The target was a DUF3240 domain-containing protein from Marinicella.

Target sequence: MNDPQLLTIIIPLSMKNTLVDVLMAYQDISGFTMTKVAGFSRRHSQYNIKEQVAGYQNFFRIEVALSRVQVKPLLQHLCQFKDRFPLRYWLLPLTDTGVIDPDSDCQAMDQDLPQSEDHHITKDSN

Starting minibinder sequence: SPPPEAGLSPFDLELLRAYLRNASSPEQVLEYFQVMAADSDPEEAARRRRLAAAFRRLWREYRR

Backbone model:
């Protein structure tokens, strides 16, 4: 994965299934994780009928690891549904990302890590 | 007979169009709808089965 990014999306609890359906319709991502989080927001209860307490409320945080070139197409896909649920997102660059499975070549993984000429993890000659 | 979109919300139709456009095979989409139906209350499960039926019919018509 070139230039890996972590896309983070914050949504109200009531919109979790909607966002998951939209993400599953995209299919050019390996997957995503989600975590229930508590947060403070100046915009209360956009999709919550009774959530008018002092801005403190629960959300889901969805995280998608993807390459930089995949970011714009995914955001455009989400934008097709903007009238259903406004969402907050941000991007963080990742040093690396990968999958370890039965087909993985564990020897080659050392060769993918950045290193200086002074280090001999994966190469020591031409 | 009714059209394949009968009884689906405008959002459900947008969702189906995205699945039809992006999916490389129908089996993974149908399996996802089945899994979601099994993990849902009866009303949502019925919606999921309706989505699966519509997706199956539209896939045959436009992606075969």
């Amino acid at each position: 994965m070139n230039d890996p990014q972590l896309l983070t999306i914050i949504i109200p609890l009531s919109m979790k299934n909607t966002l998951v359906d939209v993400l599953m319709a995209y299919q050019d991502i390996s997957g995503f994780t989600m975590t229930k989080v508590a947060g403070f927001s100046r915009r209360h209860s956009q999709y919550n009928i009774k959530e008018q307490v002092a801005g403190y409320q629960n959300f889901f945080r969805i995280e998608v690891a993807l390459s930089r070139v995949q970011v714009k197409p995914l955001l455009q896909h989400l934008c097709q549904f903007k009238d259903r649920f406004p969402l907050r997102y941000w991007l963080l660059p990742l040093t690396d990302t990968g999958v370890i499975d039965p087909d993985s070549d564990c020897q080659a993984m050392d060769q993918d890590l950045p290193q200086s000429e002074d280090h001999h993890i994966t190469k020591d000659s031409n | 007979s009714p059209p394949p979109e009968a009884g689906l919300s405008p959002f459900d139709l947008e969702l189906l169009r995205a699945y039809l456009r992006n999916a490389s095979s129908p089996e993974q989409v149908l399996e996802y709808f089945q899994v979601m139906a099994a993990d849902s209350d009866p009303e949502e499960a019925a919606r999921r089965r309706r989505l699966a039926a519509a997706f199956r019919r539209l896939w045959r018509e436009y992606r075969r």

Nothing was measured experimentally; all structures and effects on binding are computed predictions.

## Trial 1: P10E+F11R

In the binder's first helix, Pro10 had no stable partner, while Phe11 lay against target residues Thr18, Val22, Phe81 and Arg84. Introduced into the starting design, the first baseline, P10E+F11R produced a large loss in predicted binding and was discarded. The variant could not be placed reliably on the target. A charge in a largely nonpolar site was a plausible cause, although the swaps were not separated.

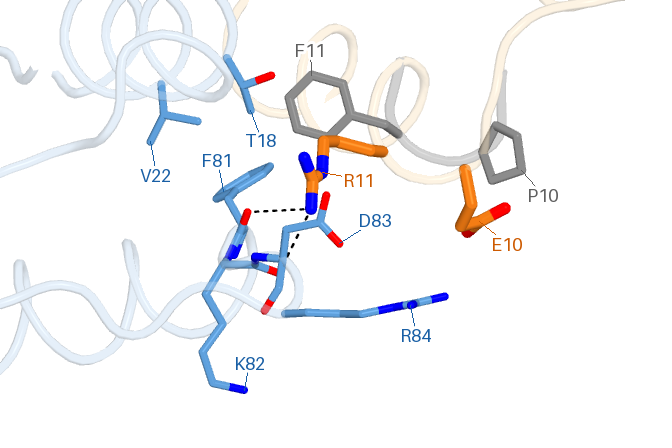
F11R and P10E near target Thr18, Val22, Phe81 and Arg84, with old side chains gray, new ones orange and target residues blue. Only one of the repeated predictions is pictured each time, with dashes for its possible hydrogen bonds; some don't hold up in repeat predictions, and the text doesn't count them.

## Trial 2: L15M+Y32W

Binder Leu15 touched target Asp21 and Val22; Tyr32, in the second helix, touched target Val20 and Met24 and hydrogen-bonded to Asp21. Under L15M+Y32W, modelled affinity fell sharply, and the baseline stood. No dependable binding geometry emerged, so the contacts could not show which swap was responsible.

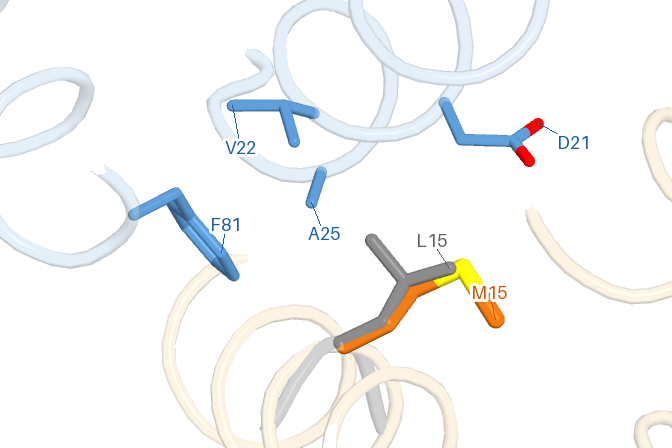
L15M, superimposed on the earlier design's pose, with target Asp21, Val22, Ala25 and Phe81.

## Trial 3: Y19F

Tyr19, in the binder's first helix, rested on target Met24 and Ala25 and hydrogen-bonded to the backbone of Asp21. The prediction for Y19F was an improvement, and the swap entered the baseline. Phe19 kept both nonpolar contacts without the hydrogen bond. The hydroxyl may have cost more to remove from water than its bond repaid.

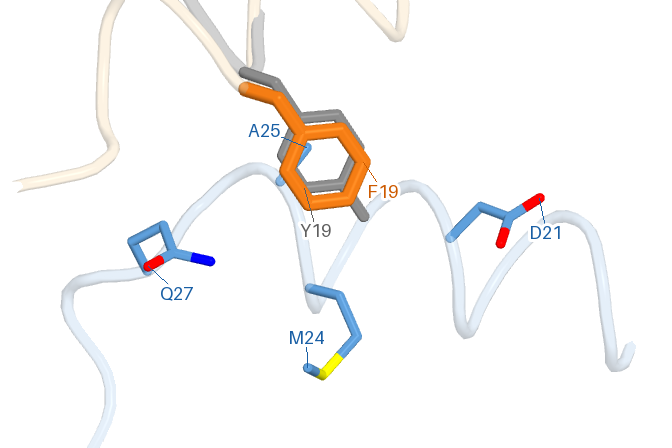
Y19F with target Asp21, Met24, Ala25 and Gln27.

## Trial 4: R48Y

Arg48, in the binder's third helix, formed a salt bridge with target Asp21. Added to the baseline, R48Y produced a gain in predicted binding and was retained. Tyr48 both hydrogen-bonded to Asp21 and lay against it. Since binder Arg47 already supplied a countercharge, a rigid hydrogen-bond donor may have served better than a second flexible cation.

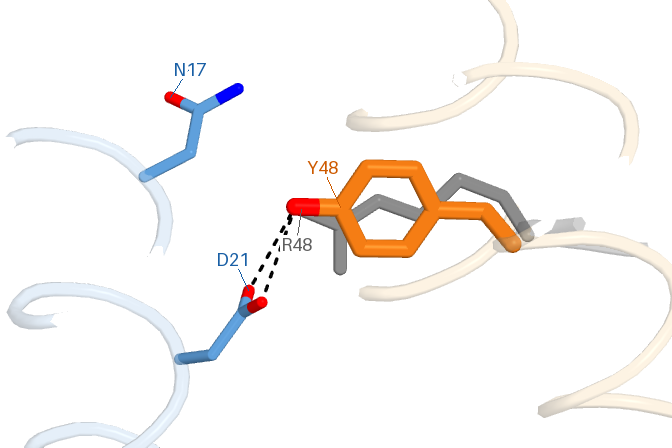
R48Y with target Asn17 and Asp21.

## Trial 5: F19M

The ring of binder Phe19 covered target Met24 and Ala25. Under F19M, computed affinity dropped steeply, so phenylalanine stayed. Met19 reached the same two residues, and the contacts therefore did not explain the loss on this baseline.

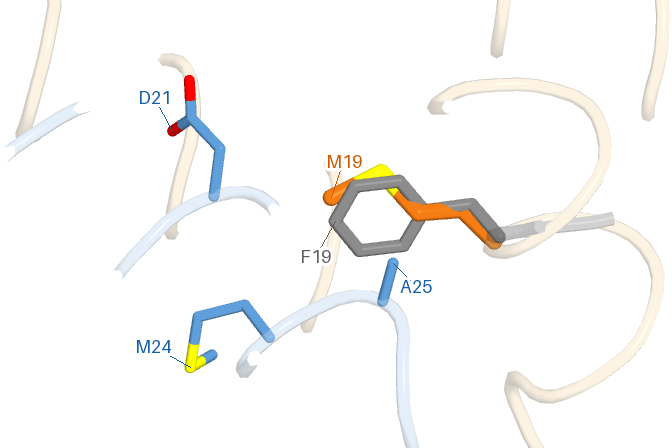
F19M with target Asp21, Met24 and Ala25.

## Trial 6: F11E+A18S

Binder Phe11 sat among target Thr18, Val22, Phe81 and Arg84, while Ala18, two turns along the helix, only grazed target Ala25, His77 and Phe81. F11E+A18S amounted to a major predicted setback and was dropped. The binder's placement became uncertain. Burying a carboxylate beside valine and phenylalanine was probably costly, though the serine may also have contributed.

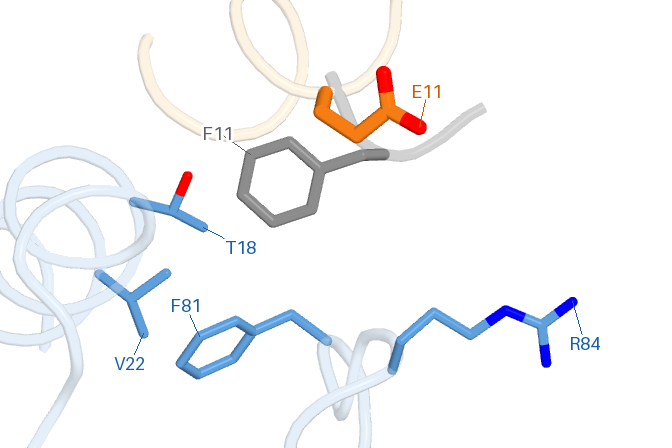
F11E with target Thr18, Val22, Phe81 and Arg84.

## Trial 7: Q28P

Gln28, early in the binder's second helix, made no lasting contact with the target. Introduced into the baseline, Q28P produced essentially no change in predicted binding and was not adopted. Pro28 likewise stayed clear of the interface. Proline is often tolerated near the start of a helix, which may explain why it did no evident harm.

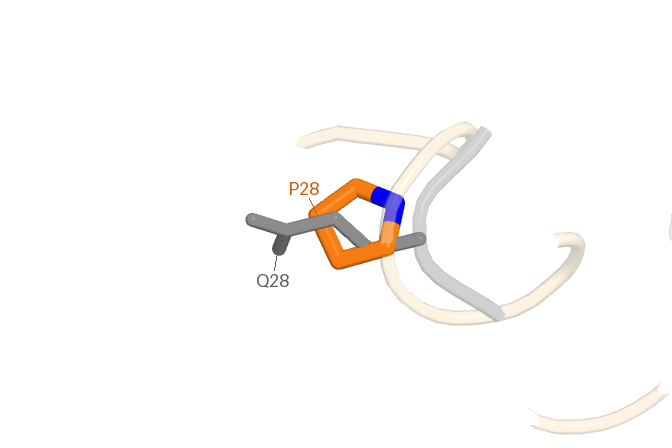
Q28P, with no target residue near enough to be drawn.

## Trial 8: F11R+F19Y

Binder Phe11 occupied the site around target Val22 and Phe81, and Phe19 met target Met24 and Ala25. Under F11R+F19Y, expected affinity moved far downward, and neither swap was kept. No reliable complex was obtained. Tyr19 had been compatible with a defined interface in the starting design, making Arg11 the likelier main cause.

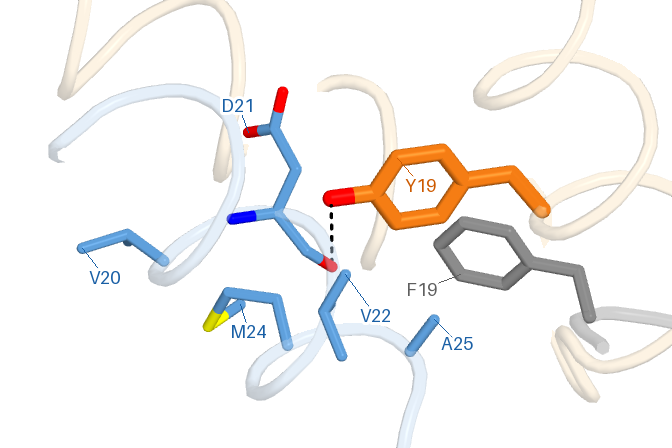
F19Y with target Val20, Asp21, Val22, Met24 and Ala25.

## Trial 9: F11V+F19L

The same two binder rings, one beside target Val22 and Phe81 and the other over Met24 and Ala25, were exchanged for smaller aliphatic groups. The computed result of F11V+F19L was a severe setback, leaving the baseline unchanged. The bound arrangement was again unresolved. Hydrophobicity alone appeared insufficient, with size or shape probably mattering at one or both positions.

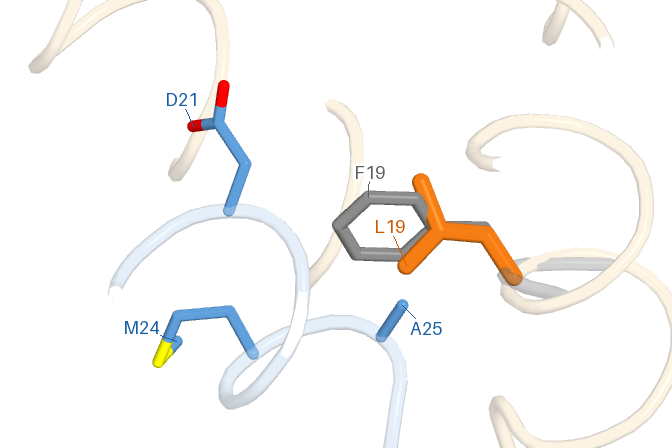
F19L, overlaid on the earlier design's pose, with target Asp21, Met24 and Ala25.

## Trial 10: A23I+S40N

Two binder loop residues made only glancing contacts, Ala23 with target Gln27 and Ser40 with target Asn17. Placed in the baseline, A23I+S40N produced a gain in modelled binding, and both swaps were carried forward. Ile23 lay against target Ala25, Tyr26 and Gln27, while Asn40 hydrogen-bonded to Asn17. The longer side chains seemed to close gaps at opposite edges of the interface, but neither could be credited alone.

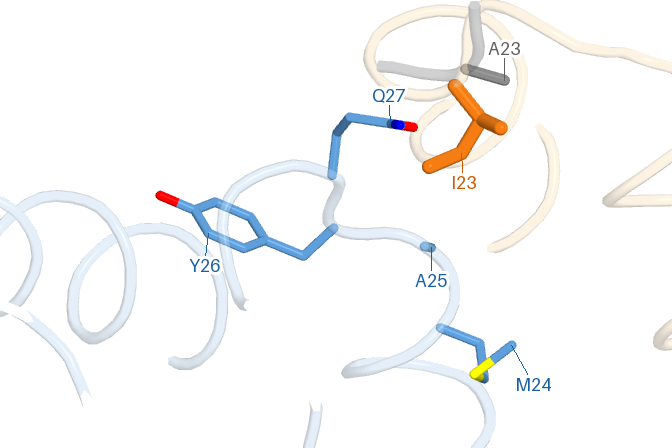
A23I with target Met24, Ala25, Tyr26 and Gln27.

## Trial 11: F19L

In the new baseline, binder Phe19 still spanned target Met24 and Ala25. Under F19L, predicted affinity declined, and the swap was rejected. Leu19 held Ala25 but lost Met24, suggesting that the shorter, branched side chain could not cover both.

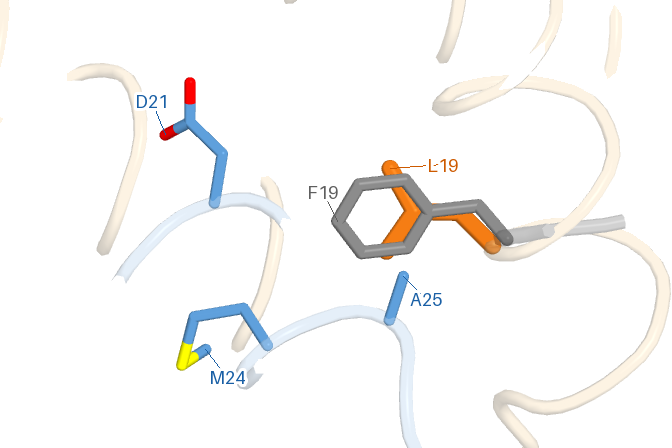
F19L with target Asp21, Met24 and Ala25.

## Trial 12: R21Q+Y32W

Binder Arg21, in the first helix, hydrogen-bonded to target Gln80. Binder Tyr32 touched target Val20, Asp21 and Met24, bonding to both the backbone and side chain of Asp21. R21Q+Y32W was a predicted setback and was not retained.

Gln21 found no regular partner, while Trp32 kept Val20, Met24 and the side-chain bond to Asp21 but lost the backbone bond. Binder Glu14 also left target Phe81, and binder Arg47 lost its salt bridge. These scattered losses suggested a shift in seating that either swap could have caused.

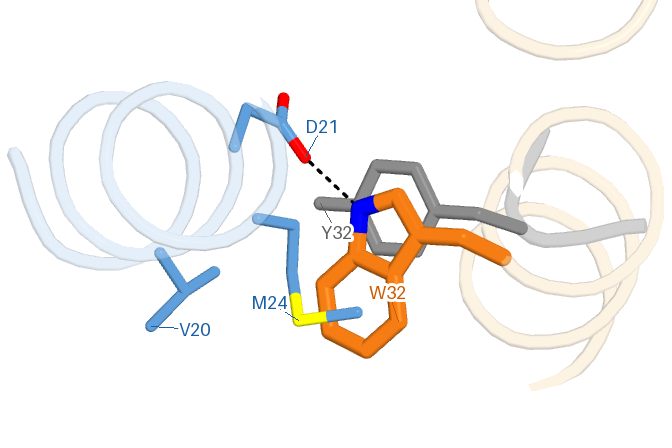
Y32W with target Val20, Asp21 and Met24.

## Trial 13: L15M

Binder Leu15 now rested against target Asp21. Introduced alone into the baseline, L15M produced a large loss in computed binding, so leucine remained. Met15 still touched Asp21, leaving no explanation in the contacts, although leucine's branched shape may have fitted more closely. The result suggested that this swap could have sufficed for the loss in trial 2.

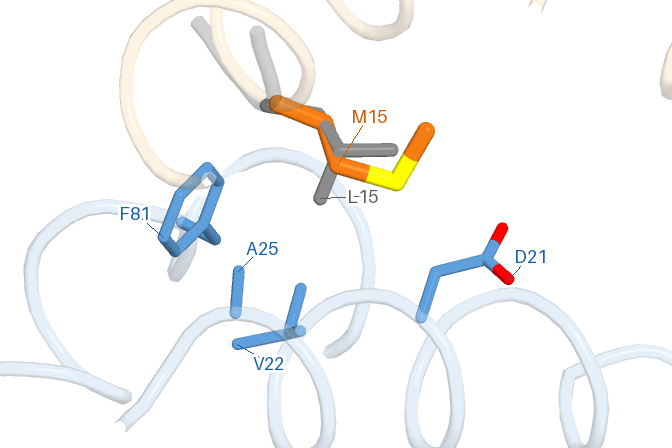
L15M with target Asp21, Val22, Ala25 and Phe81.

## Trial 14: A18L

Binder Ala18 lay just within reach of target Ala25, His77 and Phe81. Under A18L, modelled affinity moved downward, and alanine was kept. Leu18 engaged His77, but binder Arg21 lost its bond to target Gln80, and binder Ile23 parted from target Ala25 and Gln27. The added bulk probably wedged this end of the helix away from the target.

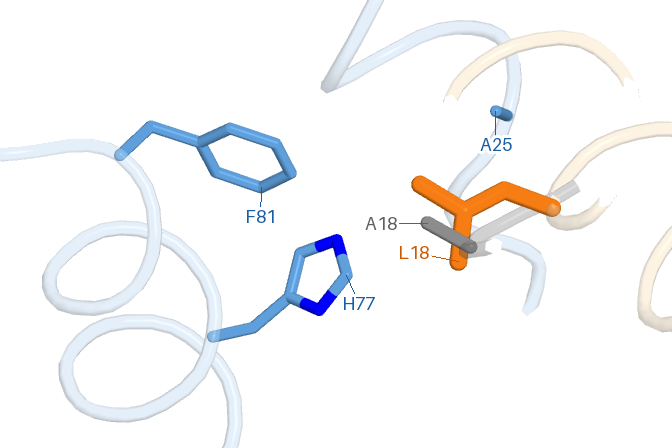
A18L with target Ala25, His77 and Phe81.

## Trial 15: Y48F

Binder Tyr48 leaned on target Asp21 and hydrogen-bonded to it. The prediction for Y48F was a major setback, and the baseline held. Phe48 preserved the contact but not the bond. A new salt bridge from binder Glu14 to target Arg84 and a hydrogen bond from binder Ser24 to target Gln27 did not compensate. Unlike the hydroxyl at position 19, this one appeared important, perhaps because its partner was a charged carboxylate.

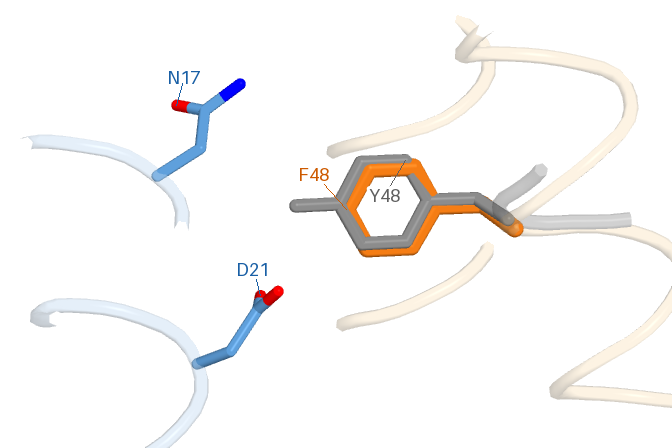
Y48F with target Asn17 and Asp21.

## Trial 16: F11R+I23A

Binder Phe11 contacted target Thr18, Val22, Phe81 and Arg84, and Ile23 covered target Ala25, Tyr26 and Gln27. Applied to the baseline, F11R+I23A produced a heavy loss in predicted binding and was discarded.

Arg11 merely brushed Thr18, and Ala23 had no persistent contact. Binder Glu14 and Arg21 lost target Phe81 and Gln80, respectively, although binder Asn22 gained contact with Gln27. Weakening the nonpolar contacts at both ends of the first helix probably loosened it.

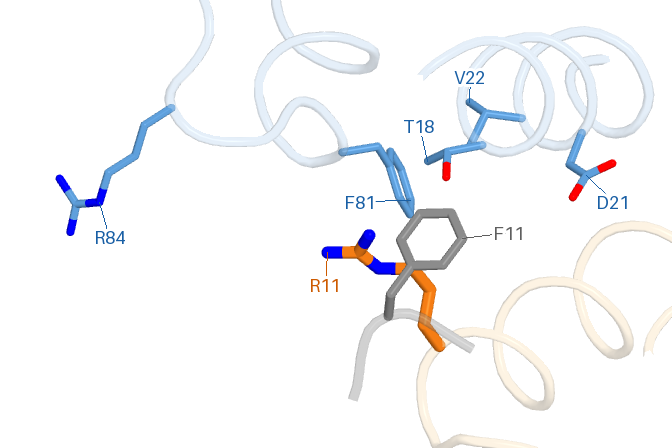
F11R with target Thr18, Asp21, Val22, Phe81 and Arg84.

## Trial 17: F19M

Binder Phe19, lying over target Met24 and Ala25, was again replaced by methionine, now alongside Ile23 and Asn40. Under F19M, predicted affinity scarcely moved, and the baseline kept phenylalanine. Met19 retained both contacts, just as in trial 5, where the predicted loss had been large. The loop swaps acquired in between may have made the interface less dependent on a ring here.

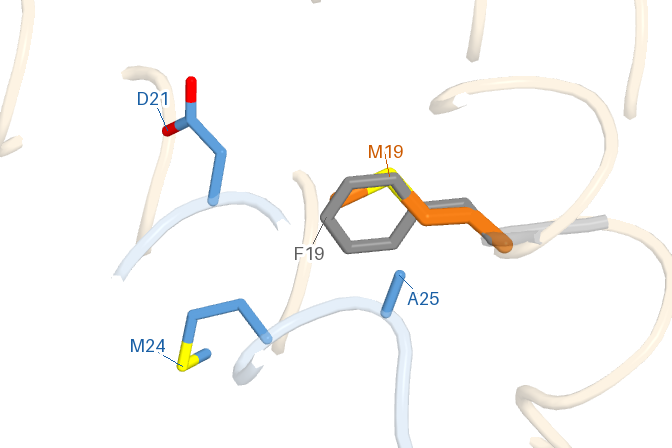
F19M with target Asp21, Met24 and Ala25.

## Trial 18: R21H+Y32H

Binder Arg21 bonded to target Gln80, while Tyr32 bonded to target Asp21 and lay against it, Val20 and Met24. R21H+Y32H was computed to be roughly neutral and was not adopted. His21 had no stable partner, and binder Glu14 lost target Phe81. His32 kept Met24 and a hydrogen bond to Asp21, while binder Met36 took up contact with Val20. That substitute contact and the preserved bond may have offset the losses.

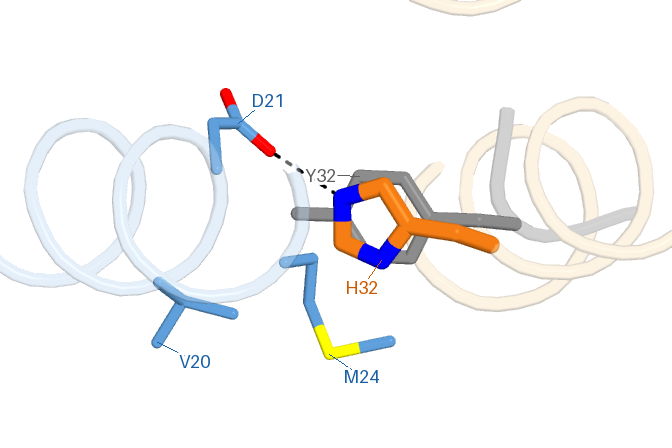
Y32H with target Val20, Asp21 and Met24.

## The resulting design

The best design was the baseline established in trial 10. It carried Y19F+A23I+S40N+R48Y and was predicted to bind far better than the starting design, through a confidently modelled interface.

Final sequence: SPPPEAGLSPFDLELLRAFLRNISSPEQVLEYFQVMAADNDPEEAARYRRLAAAFRRLWREYRR

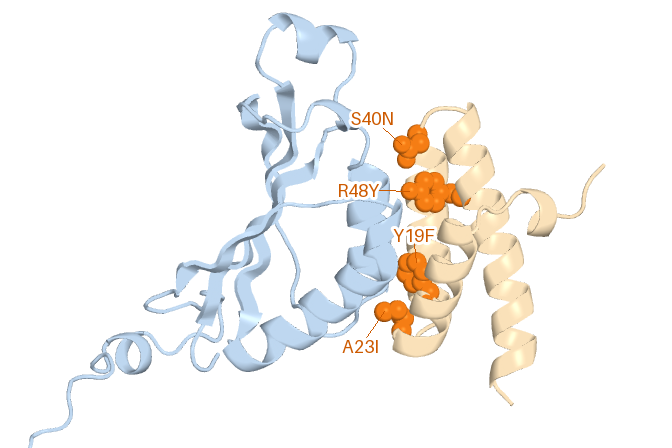
The final complex, with the target pale blue, the binder pale orange and side chains that differ from the start as orange spheres.

The predictions favored a binder that combined nonpolar coverage with polar partners for target Asp21. That aspartate received a salt bridge from binder Arg47 and hydrogen bonds from Tyr32 and Tyr48. At position 48, tyrosine outperformed both arginine and phenylalanine, suggesting a need for a ring bearing a hydrogen-bond donor. Histidine was tolerated at position 32 in a paired swap, which also suggested that the bond from binder Arg21 to target Gln80 was dispensable.

Along the binder's first helix, the predictions favored phenylalanine at position 11, against target Val22 and Phe81, leucine at 15 and a small residue at 18. Position 19 did best with a nonpolar side chain spanning target Met24 and Ala25, phenylalanine being more dependable than methionine. At the edges, binder Ile23 and Asn40 were favored as a pair, the first covering target Ala25 to Gln27 and the second bonding to Asn17.

The changes to avoid, by the same predictions, were methionine at binder position 15, added bulk at 18, leucine at 19 and removal of the hydroxyl at 48. Every variant that gave up Phe11 for a charged or smaller residue also fared far worse, although each carried a second swap.